Designing a minibinder against 7-cyano-7-deazaguanine synthase

A protein surface that mixes nonpolar side chains with charged and polar ones poses two problems at once. A binder has to shield the nonpolar groups from water, and it has to replace the hydrogen bonds that polar groups lose when that water leaves. This site on 7-cyano-7-deazaguanine synthase, from a Nitrospirota bacterium, is such a surface, spread over helix, strand and loops. All structures and outcomes described here are predictions from a structural model, unverified by experiment.

The target sequence is: MKGKNMKEGIVIYSGGLDSTVLLSKVCAANSNVSALHFCYGQKHNDRELQAALNVCTQLNVYMQIIELDFTAWGFKSELLSAQGNIPEREYNEEDLKKTVVPFRNGIMISIAAGIAASRGADVVHIGAHSDDHAVYPDCRPDFLWNMCTAIVHGTDMKVRLEFPFFEKSKTDIVKIGADLGAKMHLSYSCYNGGELHCGVCSTCRARKEAFHLADVVDSTEYEN

The starting minibinder, 89 residues long, is: MLAKRKLKIDGYDVILIYYKSDYSSHKRVSAKDEDGELPLLANVDFEKVIRNIYGDDEDYTEEDVEELIEVFKKAQKLVKEFAEEVDNQ

In silico complex, binder last:
């Protein structure tokens, strides 16, 4: 008797707002979903991990944790806990460039694709979107499209990359999350990593604006 | 720049996608909605990709796979024409 096969979909999952909506979207379409969470020395790591574990538990999603020692490997970024301060003022492009961890999405996607190939998953999902294109080259459609081609060929046509939010703004993502009933209130996206969202870093400001423009109630508790 | 055209081919809902930036351009075809999209690049062996993804799927018969391959063959010709139209605007 042939059993019904449902190929695993893997979500690169940070515990942040965008990836929480992504995880909810993928789970709505596929009952065989797992998450990969990357710990790489980011200042907000502990709080991000707590949020990710909480959401995955509530969605009954297995989450594998991958530890990367970017600082020991020579990466430089103000986002990494050993290397600098996150600005408290409104960000401009120059300030945001200082938070870039070089080629981070490329590294995470490559690891996820190898894991997918090893265990028979056929798709990796990532929540990159349009608002980050100017500052983060590894969020751009040019990069993601070529990365998908490389993964398809490099896995002998067995694994693909999906990035459903590549043309979406953070506002669009919040609307999608609201329509899905996504657990956006459980997500954590503050770069400072405090118990509450600080309310003043670039990601907190973008989060506030996204909920406001989407006309969706923001139940996030902010310090400021 | 991202341009899209929606149409039907043999009963499938198909999206022709032409993406162009300062650095590159890509032609993409999808034959299924949202989470079922199968992106194709002009230089990818789309038959092998479709067979590797859907050939092992218990919900797809050999006839379903061949039908999908034929839809993508037709769509690939159309996306090239669509991209030329966009470039000439």
């Amino acid at each position: 008797m042939k059993g019904k096969n449902m190929k695993e979909g893997i979500v690169i999952y940070s515990g942040g707002l965008d990836s929480t909506v992504l995880l909810s979207k993928v789970c709505a379409a596929n009952s065989n979903v797992s998450a990969l969470h990357f710990c790489y020395g980011q200042k907000h790591n502990d709080r991000e991990l707590q949020a990710a574990l909480n959401v995955c538990t509530q969605l009954n999603v297995y989450m594998q944790i991958i530890e990367l020692d970017f600082t020991a490997w020579g990466f430089k970024s103000e986002l990494l806990s050993a290397q600098g301060n996150i600005p408290e003022r409104e960000y401009n492009e120059e300030d945001l460039k200082k938070t870039v961890v070089p080629f981070r999405n490329g590294i995470m996607i490559s690891i996820a694709a190898g894991i997918a190939a090893s265990r028979g998953a056929d798709v990796v999902h990532i929540g990159a979107h349009s608002d980050d294109h100017a500052v983060y080259p590894d969020c751009r459609p040019d990069f993601l499209w070529n990365m998908c081609t490389a993964i398809v060929h490099g896995t002998d046509m067995k694994v693909r990359l999906e990035f459903p939010f590549f043309e979406k703004s953070k506002t669009d993502i919040v609307k999608i999350g609201a329509d899905l009933g996504a657990k956006m209130h459980l997500s954590y996206s503050c770069y400072n990593g405090g118990e509450l969202h600080c309310g003043v870093c670039s990601t907190c400001r973008a989060r506030k604006e996204a909920f406001h423009l989407a006309d969706v109630v923001d139940s996030t508790e902010y310090e400021n | 720049m991202l341009a899209k055209r929606k149409l039907k081919i043999d009963g499938y809902d198909v999206i022709l996608i032409y993406y162009k930036s300062d650095y590159s351009s890509h032609k993409r075809v999808s034959a299924k909605d949202e989470d079922g999209e199968l992106p194709l690049l002009a230089n990818v062996d789309f038959e092998k990709v479709i067979r590797n993804i859907y050939g092992d799927d218990e919900d797809y018969t050999e006839e379903d796979v061949e039908e999908l391959i034929e839809v993508f063959k037709k769509a690939q010709k159309l996306v090239k024409e669509f991209a030329e139209e966009v470039d000439n605007q």

Every mutation is in the binder. Each mutant is made from, and compared with, the working design, meaning the best design up to that point.

The first mutant combines L2I in strand 1, P39S in strand 4 and Q89E at the chain's end. With these included, the binder is predicted to outbind the starting design. The start has no reliable placement on the target, whereas Ile2 now rests against target Phe166 and Glu167. Binder Ser39 grazes target Arg160 and Glu162, and binder Glu89 makes no lasting contact. Isoleucine suits an aromatic neighbor, and replacing proline restores a backbone NH that may steady the strand, but neither effect is isolated. This mutant becomes the working design.

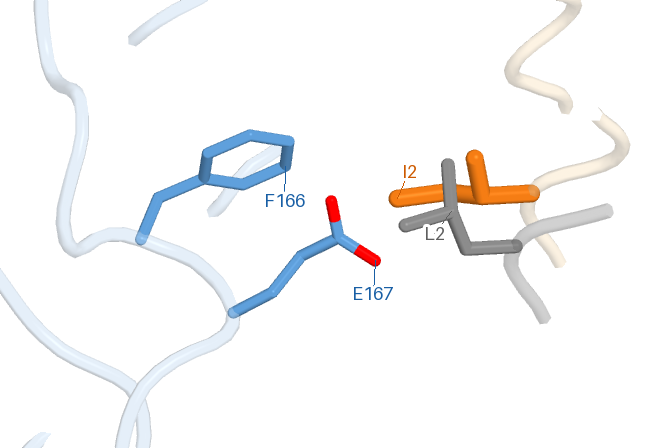
L2I beside target Phe166 and Glu167, with the old side chain in gray, the new one in orange and target residues in blue. Dashes in these pictures mark polar contacts in a single prediction; the description keeps to bonds found in a majority of the models.

The variant with the loop mutations S21K and S24Y is expected to lose much of its affinity. In the working design both serines hydrogen-bond to target Asp142, while the mutant cannot be placed with confidence. Lysine might seem a natural partner for aspartate, but short hydroxyl side chains probably fit this spot better than the larger pair. Both serines stay.

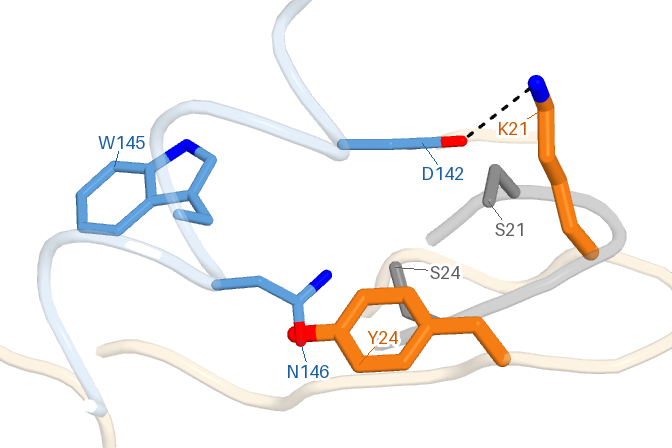
S21K and S24Y with target Asp142, Trp145 and Asn146.

The binder bearing L38Y and L41F, both in strand 4, is predicted to fall far below the working design. Binder Leu38 only brushes target Met1 and Arg160, but binder Leu41 nestles against Trp145, Cys148 and Thr149 of a target helix. With the aromatic replacements, no clear binding mode remains. Crowding at position 41 is a plausible cause, though either mutation could contribute, and both are dropped.

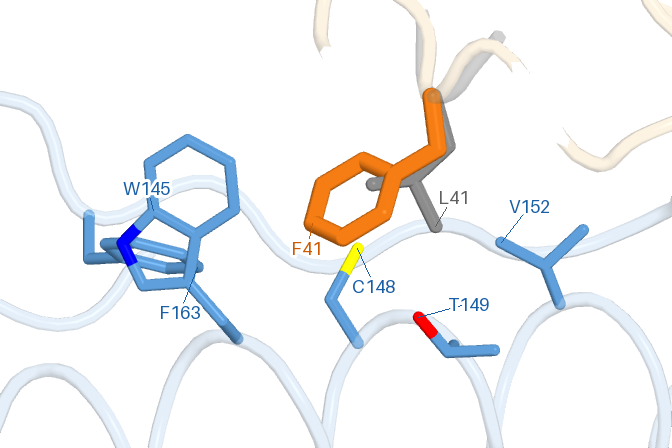
L41F with target Trp145, Cys148, Thr149, Val152 and Phe163.

The E34R variant, altered in a loop, is modelled as about equal to the working design in binding. Neither glutamate nor arginine holds a contact with the target here, which probably explains why reversing the charge matters so little. A new contact between binder Asn52 and target Lys158 brings no evident benefit, and the binder keeps Glu34.

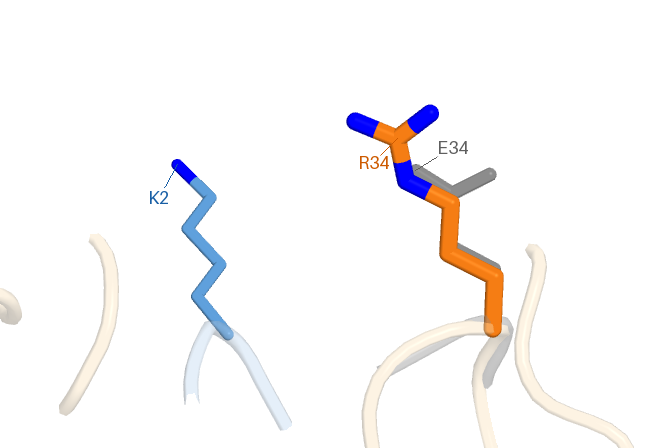
E34R with target Lys2.

For V44L in a loop together with L68I in helix 2, the predicted outcome is a large loss. Binder Val44 lies against target Val152 and Met157, and binder Leu68 against target Met1, but the mutant finds no dependable position. Both swaps preserve nonpolar character, so shape is the likely problem: one adds a carbon and the other moves a branch toward the backbone. Neither is kept.

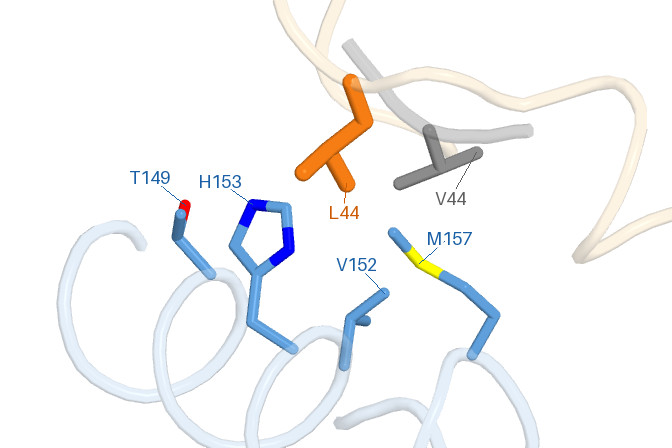
V44L with target Thr149, Val152, His153 and Met157.

Owing to D35E in a loop and L38W in strand 4, the complex is predicted to weaken. Beforehand, binder Asp35 skims target Met1 and Lys2, and binder Leu38 skims target Met1 and Arg160. Afterward the binding geometry is uncertain. Such light contacts do not explain the loss, although this is again a mutant with an aromatic ring at position 38. The working design stands.

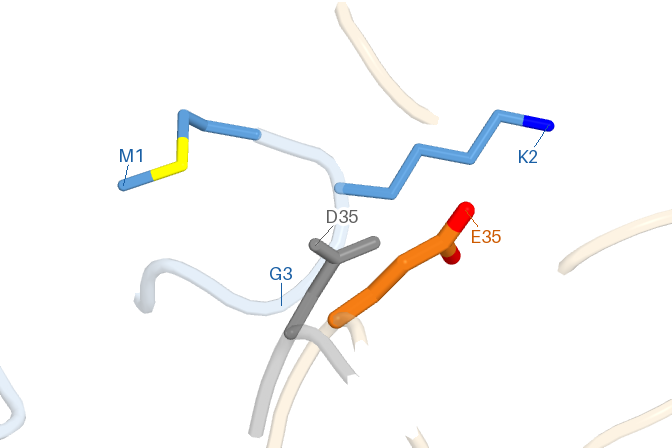
D35E with target Met1, Lys2 and Gly3.

With the loop mutation V44W alone, the binder is expected to underperform the working design by a wide margin. Valine's fit against target Val152 and Met157 gives way to a complex with no well-defined arrangement. Here the effect belongs to one position, and it suggests that this nonpolar patch has too little room for an indole ring. Valine remains.

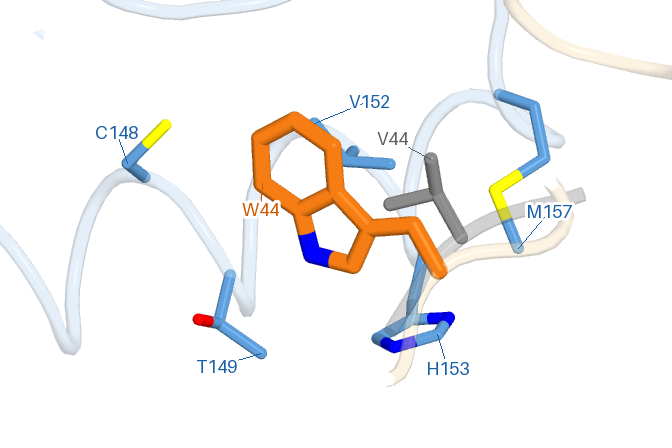
V44W with target Cys148, Thr149, Val152, His153 and Met157.

The K4E variant, changed in strand 1, is predicted to keep roughly the affinity of the working design. Binder Lys4 forms a salt bridge with target Glu167, and the glutamate has no stable contact. An ion pair near solvent often contributes little, because water serves both charges well, and that may be the case here. The mutation is not carried forward.

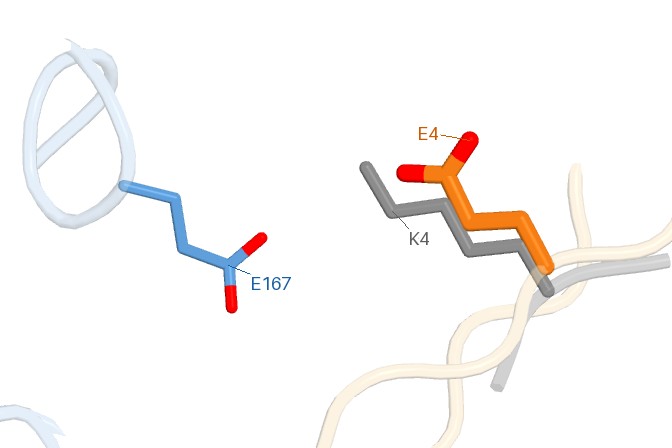
K4E with target Glu167.

The binder bearing R28K, in strand 3, outperforms the working design in the prediction. Arginine and lysine both lie against target Trp145 and form a salt bridge with target Glu162, so the contacts alone do not explain the gain. Perhaps lysine's smaller charged tip reaches the carboxylate more easily while its methylene groups cover the ring. R28K joins the working design.

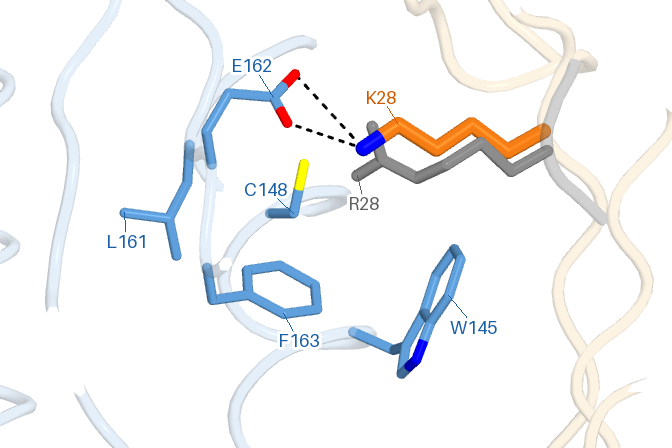
R28K with target Trp145, Cys148, Leu161, Glu162 and Phe163.

The variant with I2F in strand 1 and D33L in strand 3 is computed to be a far weaker binder. Binder Ile2 sits against target Phe166 and Glu167, and binder Asp33 just reaches target Met1, whereas the mutant has no trustworthy docking position. The ring may be too large, or the aspartate's polar group may matter more than its light contact suggests. Both mutations are discarded.

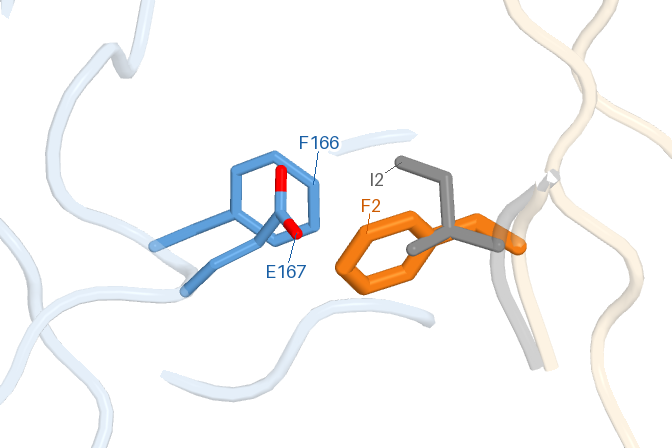
I2F, laid onto the earlier design's pose, with target Phe166 and Glu167.

For the loop mutation V44T, the predicted outcome against the working design is a gain. Threonine keeps valine's contacts with target Val152 and Met157, and binder Asn52 gains a hydrogen bond to the backbone of that methionine. Unlike leucine or tryptophan, threonine nearly matches valine in size and branching. It plausibly preserves the fit while its hydroxyl suits a partly polar setting. V44T is carried forward.

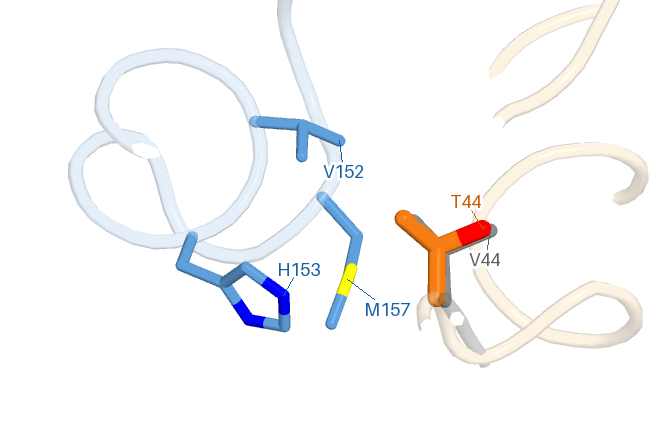
V44T with target Val152, His153 and Met157.

Owing to F46L and V49M, both in helix 1, the modelled complex strengthens. Binder position 46 has no persistent target contact before or after. At position 49, valine meets only target Met157, while the longer, flexible methionine also reaches target Val152 and Arg160. Elsewhere, binder His26 gains a hydrogen bond to target Thr149. The wider coverage is an appealing explanation, but an effect of F46L on the binder's own fold cannot be excluded. Both enter the working design.

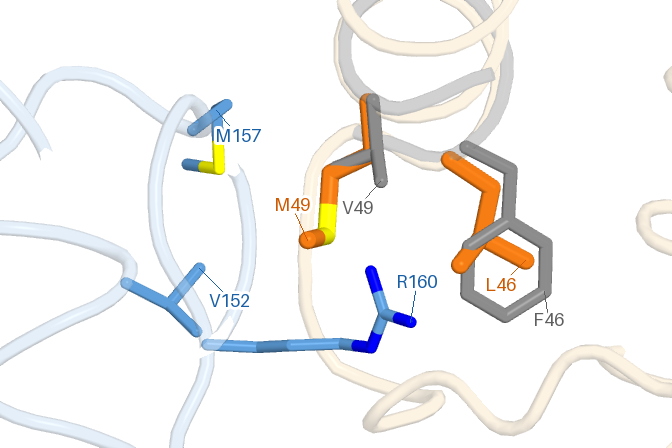
V49M and F46L with target Val152, Met157 and Arg160.

With K27I in strand 3, the binder is predicted to underperform the working design. The lysine has no regular target partner, and isoleucine makes only glancing contact with target Trp145. Meanwhile binder Ile17 loses its contact with that tryptophan, and binder His26 loses its hydrogen bond to target Thr149. A residue outside the interface can apparently help to position those within it. The lysine stays.

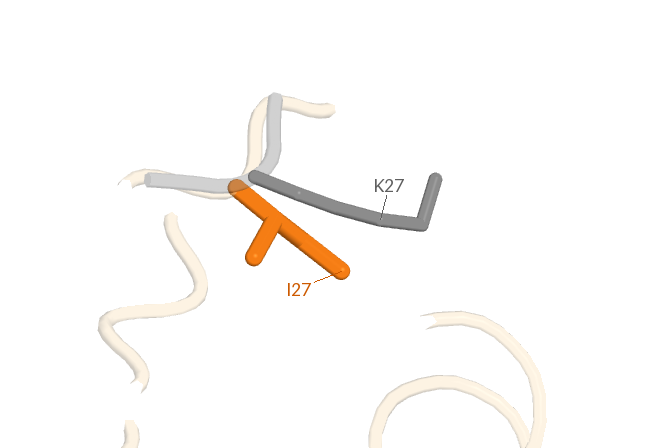
K27I, with no target residue near enough to be drawn.

The I53V variant, in helix 1, is expected to retain about the same affinity. Both side chains lean on target Asp122, so isoleucine's extra carbon seems dispensable. Binder Asn52 again picks up a contact with target Lys158 without a clear benefit, and the working design keeps isoleucine.

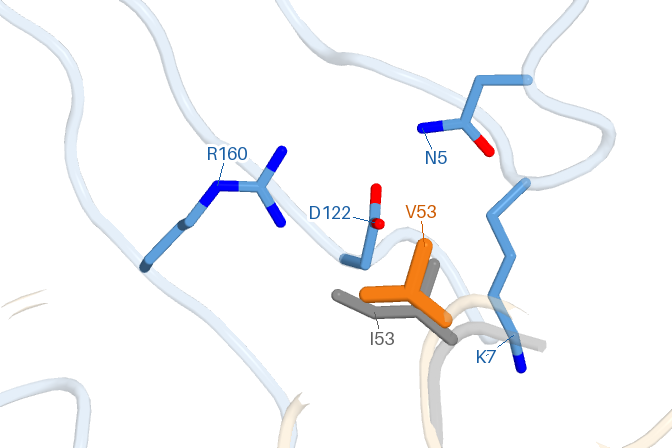
I53V with target Asn5, Lys7, Asp122 and Arg160.

The binder bearing the loop mutations Y23L, D35S and T44V is predicted to perform far worse than the working design. Binder position 23 still grazes target Asp142, and position 35 shifts its faint contact from target Met1 and Lys2 to target Lys4. The restored valine touches target Val152 but no longer Met157. Further off, binder Ile17 leaves target Trp145, and binder Tyr19 loses both its packing and its hydrogen bond with target Asp142. This suggests a broad shift of the interface that cannot be assigned to one mutation, and none is kept.

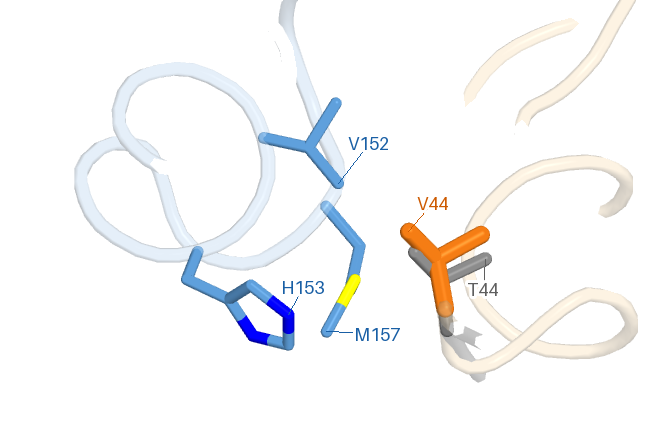
T44V with target Val152, His153 and Met157.

The M49F variant, in helix 1, is much like the working design in predicted binding. Phenylalanine keeps methionine's contacts with target Val152, Met157 and Arg160 and adds target Lys158 and Val159. Binder Ser39 also gains a backbone hydrogen bond to target Arg160. The added contacts bring no clear advantage, perhaps because methionine already covers the useful surface. Methionine is retained.

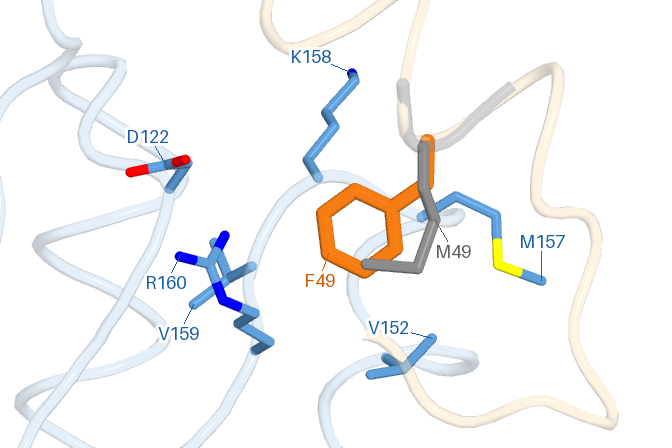
M49F with target Asp122, Val152, Met157, Lys158, Val159 and Arg160.

For K32R and D33S in strand 3, combined with T44V in the loop, the predicted outcome is a large loss. In the working design, binder Lys32 brushes target Met1, while binder Asp33 by now rests against that residue and hydrogen-bonds to its backbone. Binder Thr44 covers target Val152 and Met157. The mutant has no convincing bound arrangement. Earlier designs dock with valine at position 44, so the strand mutations probably contribute, possibly because serine cannot replace the carboxylate. The working design is unchanged.

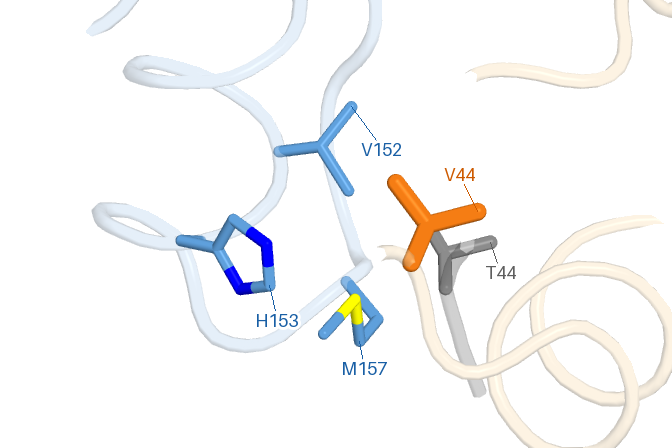
T44V beside target Val152, His153 and Met157.

The best design overall therefore carries L2I, R28K, P39S, V44T, F46L, V49M and Q89E. It is predicted to bind far better than the start, and its interface is modelled with confidence.

Its sequence is: MIAKRKLKIDGYDVILIYYKSDYSSHKKVSAKDEDGELSLLANTDLEKMIRNIYGDDEDYTEEDVEELIEVFKKAQKLVKEFAEEVDNE

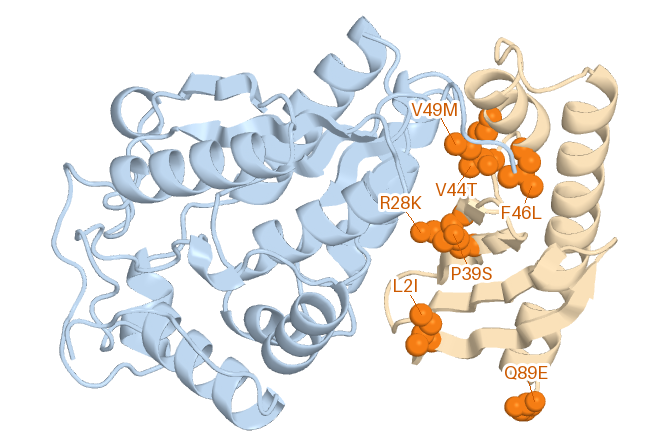
The whole final complex, with the target in pale blue, the binder in pale orange and side chains that differ from the start as orange spheres.

The predictions favor a binder that surrounds target Trp145, here with binder Ile17, Tyr19, His26, Lys28 and Leu41. Lysine is preferred to arginine at position 28, where it also pairs with target Glu162. Polar partners complete this region: the hydroxyls of binder Tyr19, Ser21 and Ser24 meet target Asp142, and binder His26 hydrogen-bonds to target Asn146 and Thr149.

At target Val152 and Met157, the predictions favor a small, branched threonine at binder position 44 and a longer nonpolar side chain, methionine or phenylalanine, at 49. They also support keeping binder Ile2 against target Phe166, and binder Asp33, Leu38 and Leu68 around target Met1. Binder positions 4 and 34 tolerate charge reversal, and 53 tolerates valine. The clearest things to avoid are tryptophan at 44 and isoleucine at 27. On the less direct evidence of combined mutations, the predictions also disfavor enlarging the serines at 21 and 24, replacing the aspartate at 33, and putting aromatic rings at 2, 38 or 41.